User: The target is the electron transfer flavoprotein alpha/beta-subunit N-terminal domain-containing protein from Pseudomonadota.

Target sequence: MKKQILVIAKCNKVEALRVGVGLTLLNDAVQIDVLGGIEDSPEIREQLEVVDFAEIPYALLDESASAYSRLAADVLRADVVYVI

Starting nanobody, numbered sequentially along the chain: QVQLQESGGGLVQPGGSLRLSCAASGDVSSIFTMGWYRQSPGKQRELVATITFTGRTEHVYSVKGRFTISRENAKNAWYLQMNSLKPEDTGVYYCHARLLSLRESWGQGTQVTVSS

Modelled complex:
Amino acid sequence: MKKQILVIAKCNKVEALRVGVGLTLLNDAVQIDVLGGIEDSPEIREQLEVVDFAEIPYALLDESASAYSRLAADVLRADVVYVI
Amino acid sequence: QVQLQESGGGLVQPGGSLRLSCAASGDVSSIFTMGWYRQSPGKQRELVATITFTGRTEHVYSVKGRFTISRENAKNAWYLQMNSLKPEDTGVYYCHARLLSLRESWGQGTQVTVSS
């Protein structure tokens, strides 16, 4: 059975993106929700290119009401949640 | 730091086409996502389409198949091709840029009116 996996990128956002890509290779559906902004760096842009090429959905979530609603909906849909 | 200027709006008949342009200046390399939003009279501003720095696009359901967001890197320009326009598409269209820091920039808007 294909699982719905949510990866919440909180502390180590590069690693969260890498984990998300890796979980997709195991044939599960992955959503990546990034809490807050990301420092712009070549490493981050390279990892986001991998995520975009793999067509993994992701969102950068601020502290707005709509961002919290999106996060809550993503949590409710998920079978497994990783916080990284 | 990033400035946006829209152009290409106007009056068009139902079924017609229009291409909106967004010219970006300033620290353009810092842009992560460009988008088009629209605001109809009496309604909140709503997302229409986005394109990431890698070229990945998304369109809201109501415009899929009719609108296409694109970019021209050589000109620091982004476009919204609007085909099969309906009166419901009437509104002010805004170009939007979002950085990885979550900082945003908005254009001034360009009016699109779809009317007989």

All structures and binding outcomes here are computational estimates, and none has been measured.

What does the binder mutation F32L do in the first trial?

Reply: F32L is expected to reduce affinity. In the starting design, F32 in CDR1 rests against the target's L48, Y58 and L60, a hydrophobic patch spanning a helix and a strand. With leucine, the complex cannot be modelled reliably. Leucine is also hydrophobic, so the size or flat face of the ring may be what matters. The starting design remains the baseline.

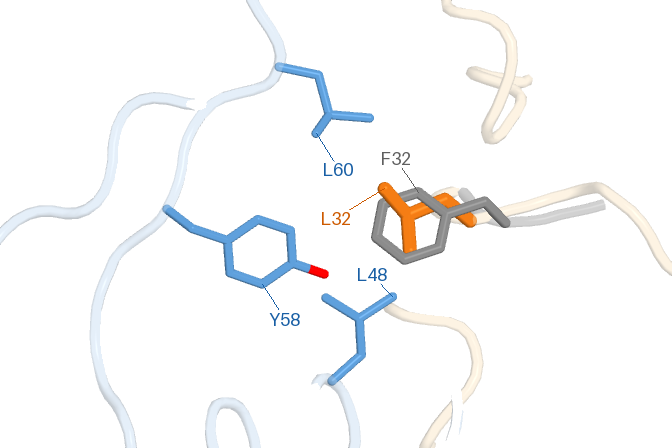
F32L is shown with the old side chain in gray, the new one in orange, and target residues L48, Y58 and L60 in blue. Throughout, dashed lines are the polar contacts of just the one model drawn; the description keeps to bonds found in a majority of the models.

User: What about S30V, in the same loop?

Reply: Predicted binding is weaker with S30V, so serine stays. The binder's S30 forms a backbone hydrogen bond to the target's R45, while the valine variant has no dependable placement on the target. A branched side chain might disturb the loop's shape, but there are no new contacts to check that against.

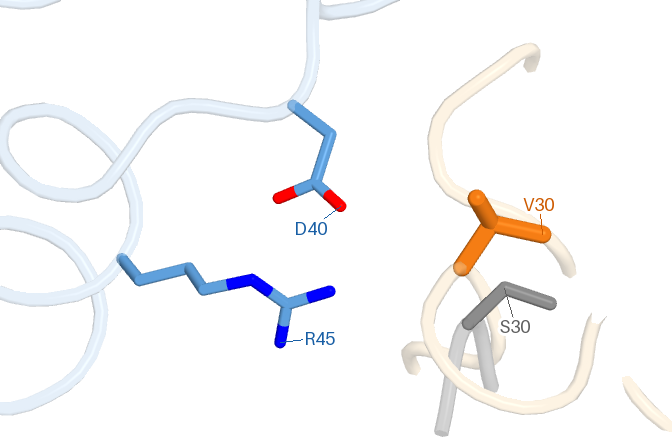
S30V is shown with target residues D40 and R45.

User: How does R56K+L100F fare?

Reply: This pair is expected to enhance affinity, and it becomes the baseline. In CDR2, R56 touches the target's D52 and E55, with a salt bridge to D52 and a hydrogen bond to the backbone of target I56. Lysine keeps only simple contact with D52. In CDR3, F100 retains leucine's backbone hydrogen bond with target I38 and its contacts with I38 and D40, but leans on R45 in place of L48.

Elsewhere, the binder's S29 gains a backbone hydrogen bond to target R45, its F32 reaches target I38, and its F53 loses target E49. The larger ring may fill the space beside the helix better, though this trial alone cannot separate the mutations.

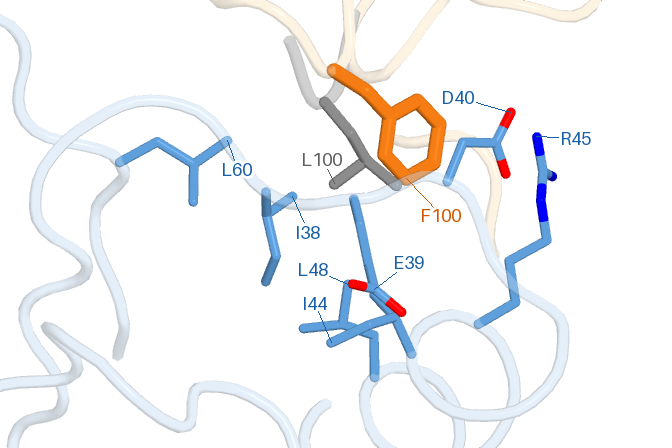
L100F is shown among target residues including I38, D40, R45 and L48.

User: What happens with F100L, leaving the binder's K56 in place?

Reply: Predicted binding is weaker. Leucine keeps the backbone bond with target I38 but shifts from R45 back to L48. The binder's F32 loses target I38 and its K56 loses target D52, although its S30 bonds to target R45 and its F53 regains target E49. Because only one position changes, this supports a contribution from phenylalanine itself, at least alongside K56. The baseline keeps F100.

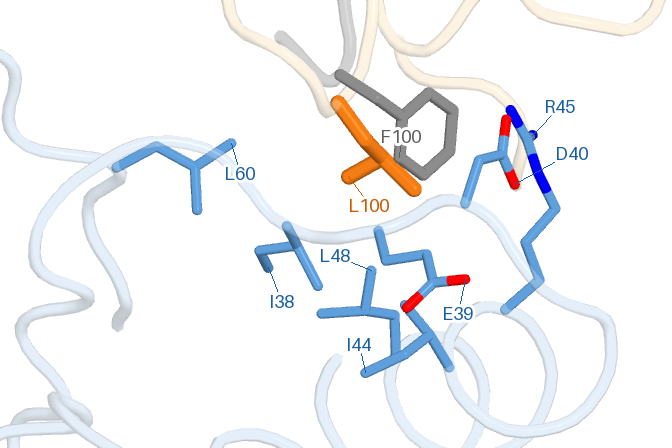
F100L is shown with nearby target residues, including I38, D40, R45 and L48.

User: And L102F, further along CDR3?

Reply: L102F is expected to reduce affinity sharply and is not kept. The binder's L102 lies against the target's G36, G37, L60 and D62. Phenylalanine keeps these and adds L61, but the binder's F32 loses target I38. A bulky ring against this glycine-containing loop may push neighbouring parts of the interface out of position, so touching more residues need not mean a better fit.

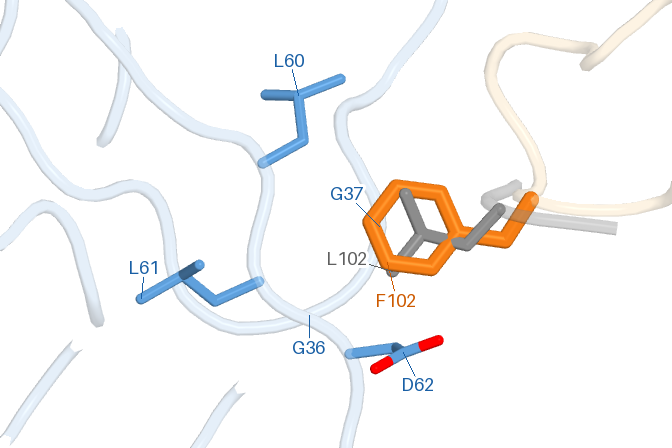
L102F is shown beside target residues G36, G37, L60, L61 and D62.

User: What does K56R+R98L give?

Reply: It gives much weaker predicted binding, and the baseline stands. R56 recovers its salt bridge with target D52. In CDR3, however, R98 supplies a salt bridge to target D62 and a hydrogen bond to the backbone of target L60, whereas leucine makes no lasting contact. The binder's F32 also loses target I38. Removing the polar anchor at 98 is the likelier cause, though neither mutation is tested alone.

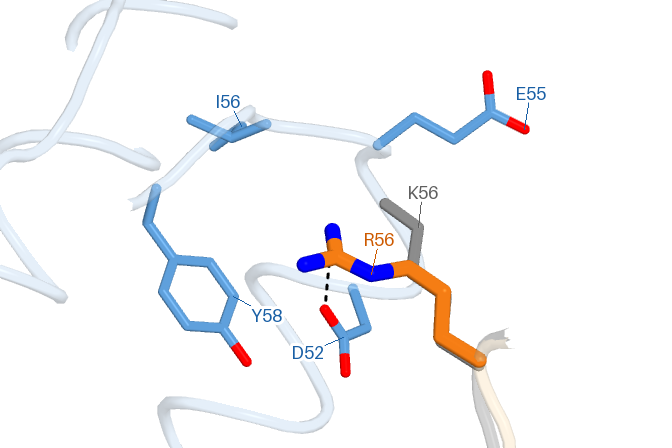
K56R is shown with target residues D52, E55, I56 and Y58.

User: How about S29L in CDR1?

Reply: Predicted binding is weaker for S29L, so it is set aside. Both serine and leucine make the backbone hydrogen bond to the target's R45, and the contacts do not explain the difference.

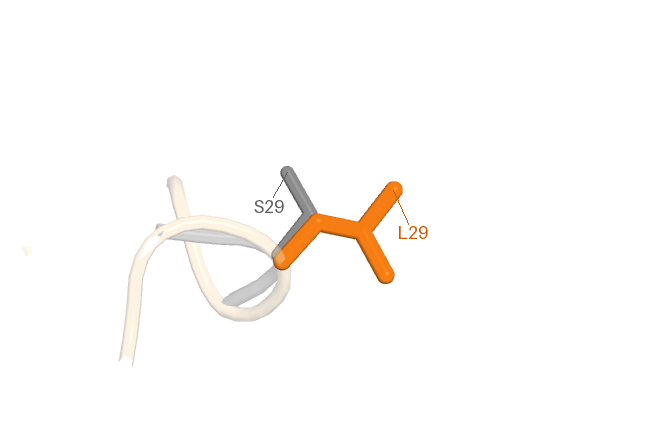
S29L is shown with no target residue close enough to be drawn.

User: What is the effect of F100Y?

Reply: F100Y is expected to reduce affinity greatly. The binder's F100 sits against the target's I38, D40 and R45, and with tyrosine no trustworthy bound arrangement emerges. The only chemical addition is a hydroxyl, which may lack room or a hydrogen-bonding partner here. Phenylalanine stays.

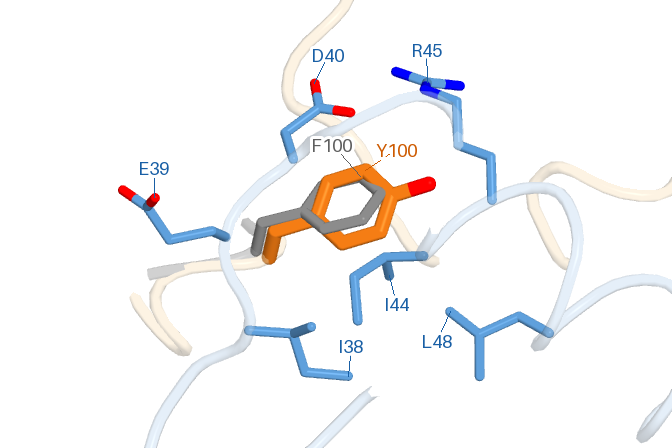
F100Y is shown among target residues including I38, D40, I44 and R45.

User: What about F53W+K56Q, both in CDR2?

Reply: Predicted binding is much weaker, and neither mutation is carried forward. In the baseline, the binder's F53 lies along R45 and L48 of the target helix, and its K56 touches target D52. The variant cannot be placed with confidence. Tryptophan could be too large, or losing the positive charge near D52 could be costly, and the trial does not distinguish these.

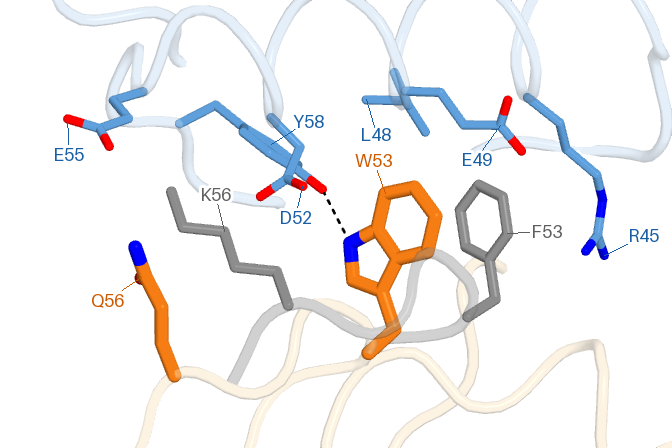
F53W+K56Q is shown with target residues including R45, L48, D52 and E55.

User: How does T52L do?

Reply: T52L is expected to reduce affinity, leaving the baseline as it is. At this CDR2 position, both threonine and leucine only graze the target's D52 and Y58. With leucine, the binder's F32 loses target I38, which suggests that the longer side chain may unsettle nearby packing indirectly.

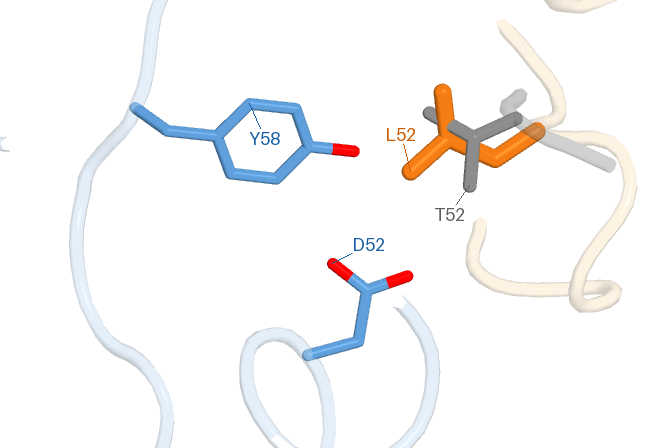
The binder mutation T52L is shown near target residues D52 and Y58.

User: And T54Q+K56N?

Reply: With this pair, predicted binding is far weaker, so both are dropped. The binder's T54, in CDR2, contacts the target's E49 and D52 and hydrogen-bonds to D52, which the binder's K56 also touches. The variant yields no reliable complex. Glutamine may be too long to reproduce threonine's bond, and asparagine removes a positive charge beside an acidic surface. Either or both could be responsible.

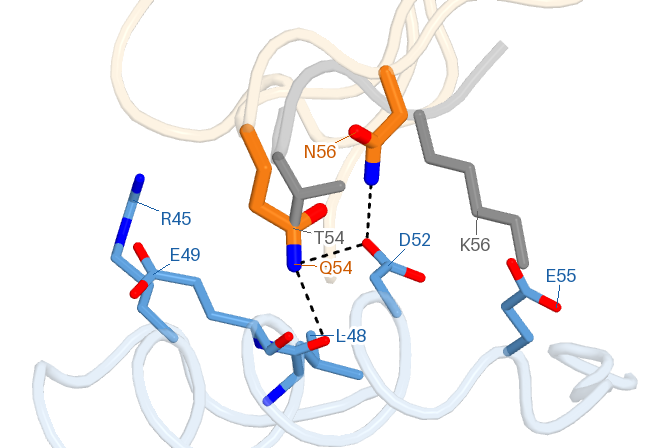
T54Q+K56N is shown with target residues including E49, D52 and E55.

User: What does T52V do?

Reply: T52V is expected to enhance affinity and joins R56K+L100F in the baseline. Valine, like threonine, only brushes the target's D52 and Y58, so the contacts offer no explanation. It has nearly threonine's shape, with a methyl replacing the hydroxyl. Since leucine fares worse than threonine, the position may favor a side chain that is both nonpolar and compact.

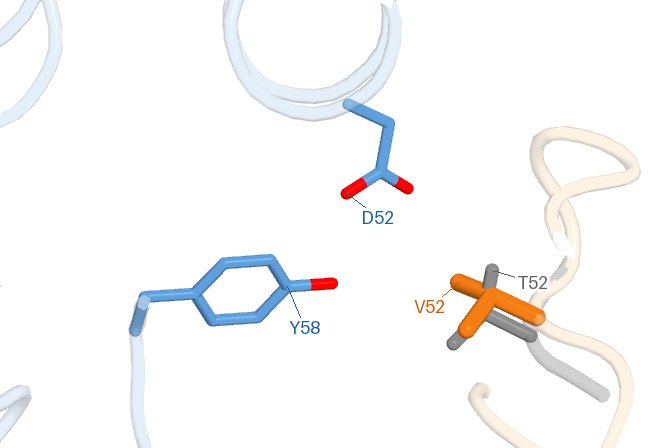
The binder mutation T52V is shown near target residues D52 and Y58.

User: What about M34V?

Reply: Predicted binding is essentially unchanged. Neither methionine nor valine at this CDR1 position makes a persistent contact with the target, which is consistent with a neutral result. The baseline keeps methionine.

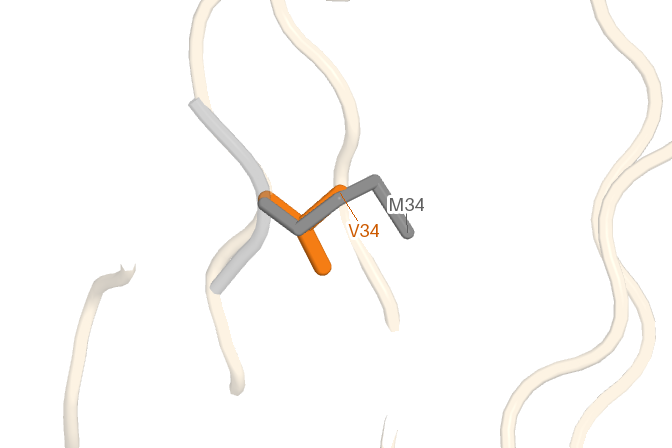
M34V is shown without target residues, as none is near enough.

User: How does F32Y compare with the baseline?

Reply: Its predicted binding is much weaker. The binder's F32 nestles among the target's I38, L48, Y58 and L60. Tyrosine gains a hydrogen bond to Y58 and still touches Y58 and L60, but gives up I38 and L48. The binder's R98 also loses its bond to the backbone of target L60. Accommodating the hydroxyl seems to draw the ring away from part of the hydrophobic patch, at a cost the new bond does not repay. F32 is retained.

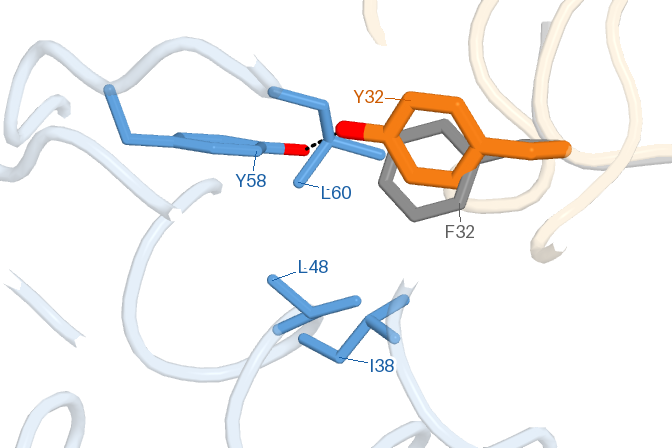
F32Y is shown with target residues I38, L48, Y58 and L60.

User: What happens with L99S in CDR3?

Reply: Predicted binding is stronger, and L99S enters the baseline. Neither leucine nor serine is in steady contact with the target, so direct interactions do not account for the gain. The position lies between the binder's R98 and F100, and a small polar residue might help the loop present those side chains, but that is conjecture.

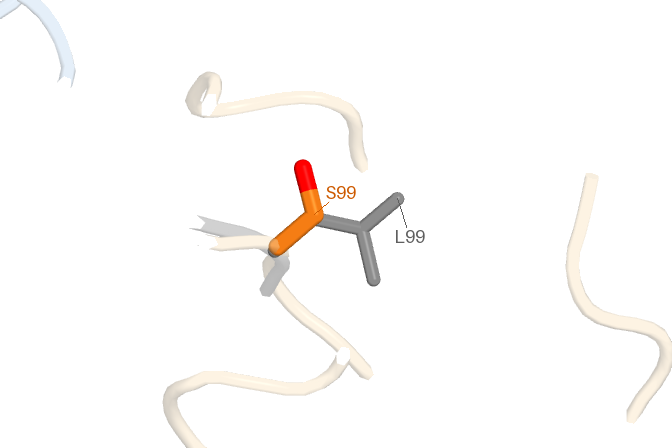
L99S is shown with no target residue within drawing distance.

User: And S29Y?

Reply: S29Y is expected to reduce affinity substantially and is not adopted. The nanobody is modelled in a different pose. In place of serine's backbone bond to target R45, tyrosine contacts the target's A59, L61 and R70 and makes a backbone-to-backbone hydrogen bond with L60. These contacts belong to a rearranged interface, which apparently fits less well than the original.

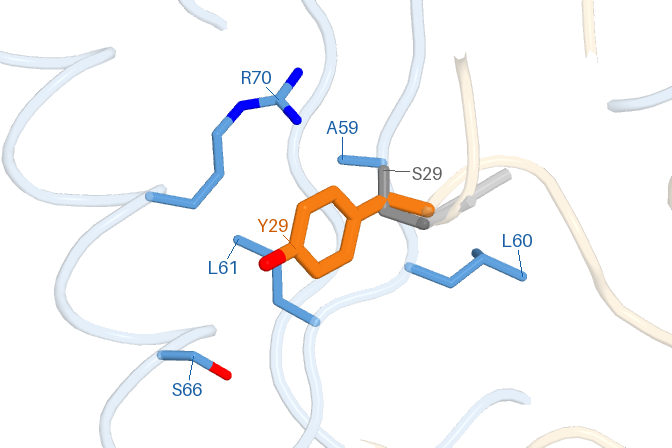
S29Y is shown with the old binder laid onto the new pose, near target residues A59, L60, L61, S66 and R70.

User: What about S29D at the same position?

Reply: S29D leaves predicted binding about the same, and serine stays. Aspartate preserves the backbone hydrogen bond to target R45 without forming a salt bridge to it. Taken with the leucine and tyrosine trials, this suggests that the position accepts small polar side chains more readily than bulky, hydrophobic ones.

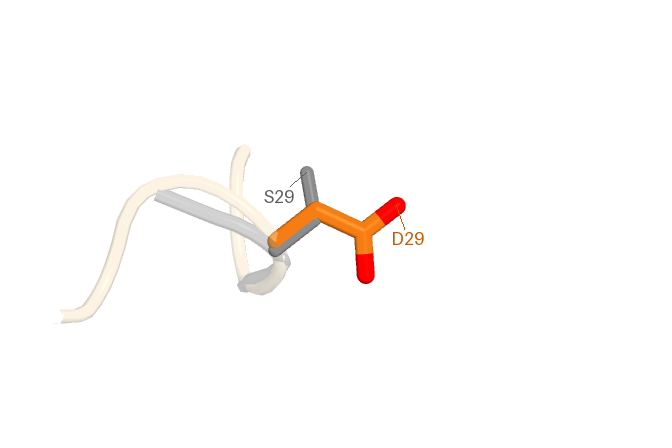
S29D is shown with no target residue near enough to appear.

User: What does F53Y+L102V do?

Reply: Together they are expected to reduce affinity markedly, so the baseline holds. The binder's Y53 keeps phenylalanine's contacts with target R45 and L48 and adds a hydrogen bond to the R45 backbone. Its V102 touches the same target residues as leucine: G36, G37, L60 and D62. The visible loss is between the binder's F32 and target I38. Shorter valine may fit less snugly, or the hydroxyl may shift CDR2, but the effect cannot be assigned to either.

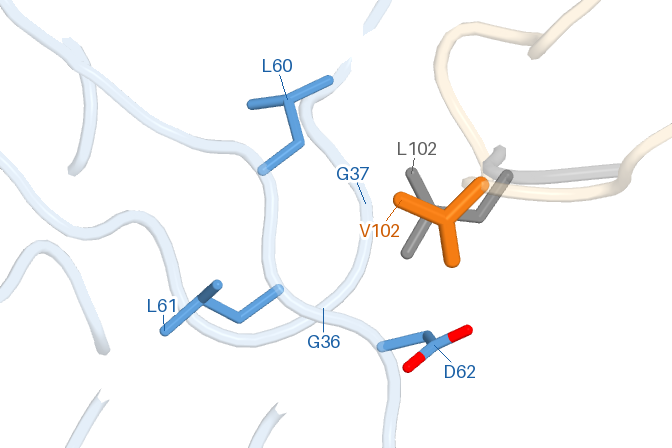
L102V is shown beside target residues G36, G37, L60, L61 and D62.

User: How does K56D fare?

Reply: Predicted binding is far weaker with K56D, and lysine is kept. Where lysine rests against the target's D52, aspartate puts one negative charge beside another. The binder's E104 also ends up near the similarly charged target D62, and its T54 loses contact with target L48. Repulsion from this acidic surface is a plausible cause.

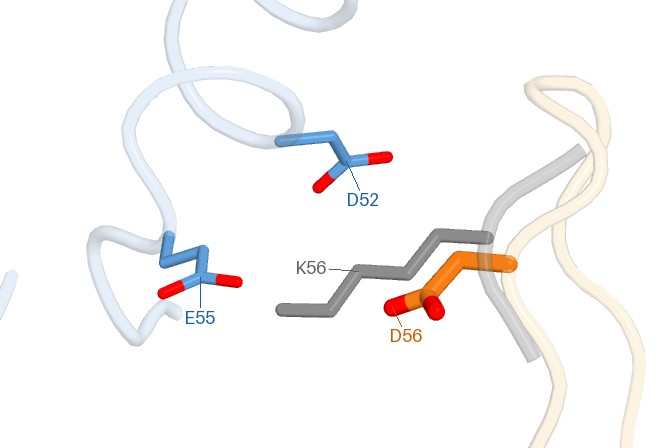
K56D is shown with target residues D52 and E55.

User: Which design is best overall?

Reply: It is the one carrying T52V+R56K+L99S+L100F. Its predicted binding is much stronger than that of the starting design, and its interface is modelled with confidence.

Final sequence: QVQLQESGGGLVQPGGSLRLSCAASGDVSSIFTMGWYRQSPGKQRELVATIVFTGKTEHVYSVKGRFTISRENAKNAWYLQMNSLKPEDTGVYYCHARSFSLRESWGQGTQVTVSS

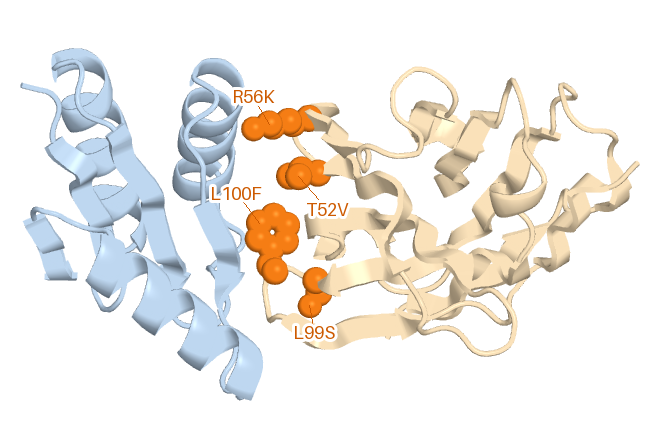
The whole final complex is shown with the target in pale blue, the binder in pale orange, and the side chains that differ from the start as orange spheres.

User: What does this target want from a binder?

Reply: The predictions favor a closely fitted hydrophobic centre. Phenylalanine at binder position 32 covers the target's I38, L48, Y58 and L60. Another at 100 lies against the target's I38, D40 and R45 while bonding to I38 through the backbone. At both positions, leucine is expected to reduce affinity and tyrosine to reduce it greatly. The binder's L102 suits the surface around target G36 and G37, and its F53 lies along the target helix, though F53 is only ever changed alongside another residue.

Around that centre, the predictions favor partners for the target's acidic residues: the binder's R98 for target D62, and its T54 and K56 for target D52. The support for R98 and T54 comes from modelled contacts and paired mutations, so it is less direct. Small residues are preferred at the margins, with valine at binder position 52, serine at 30 and 99, and serine or aspartate at 29, whose backbone bonds to target R45.

The predictions disfavor a negative charge at binder position 56, a phenyl ring at 102, bulk at 29 or 52, and hydroxyls on the rings at 32 and 100. An added contact or hydrogen bond is no assurance of stronger predicted binding, especially when the binder's F32 loses its hold on target I38.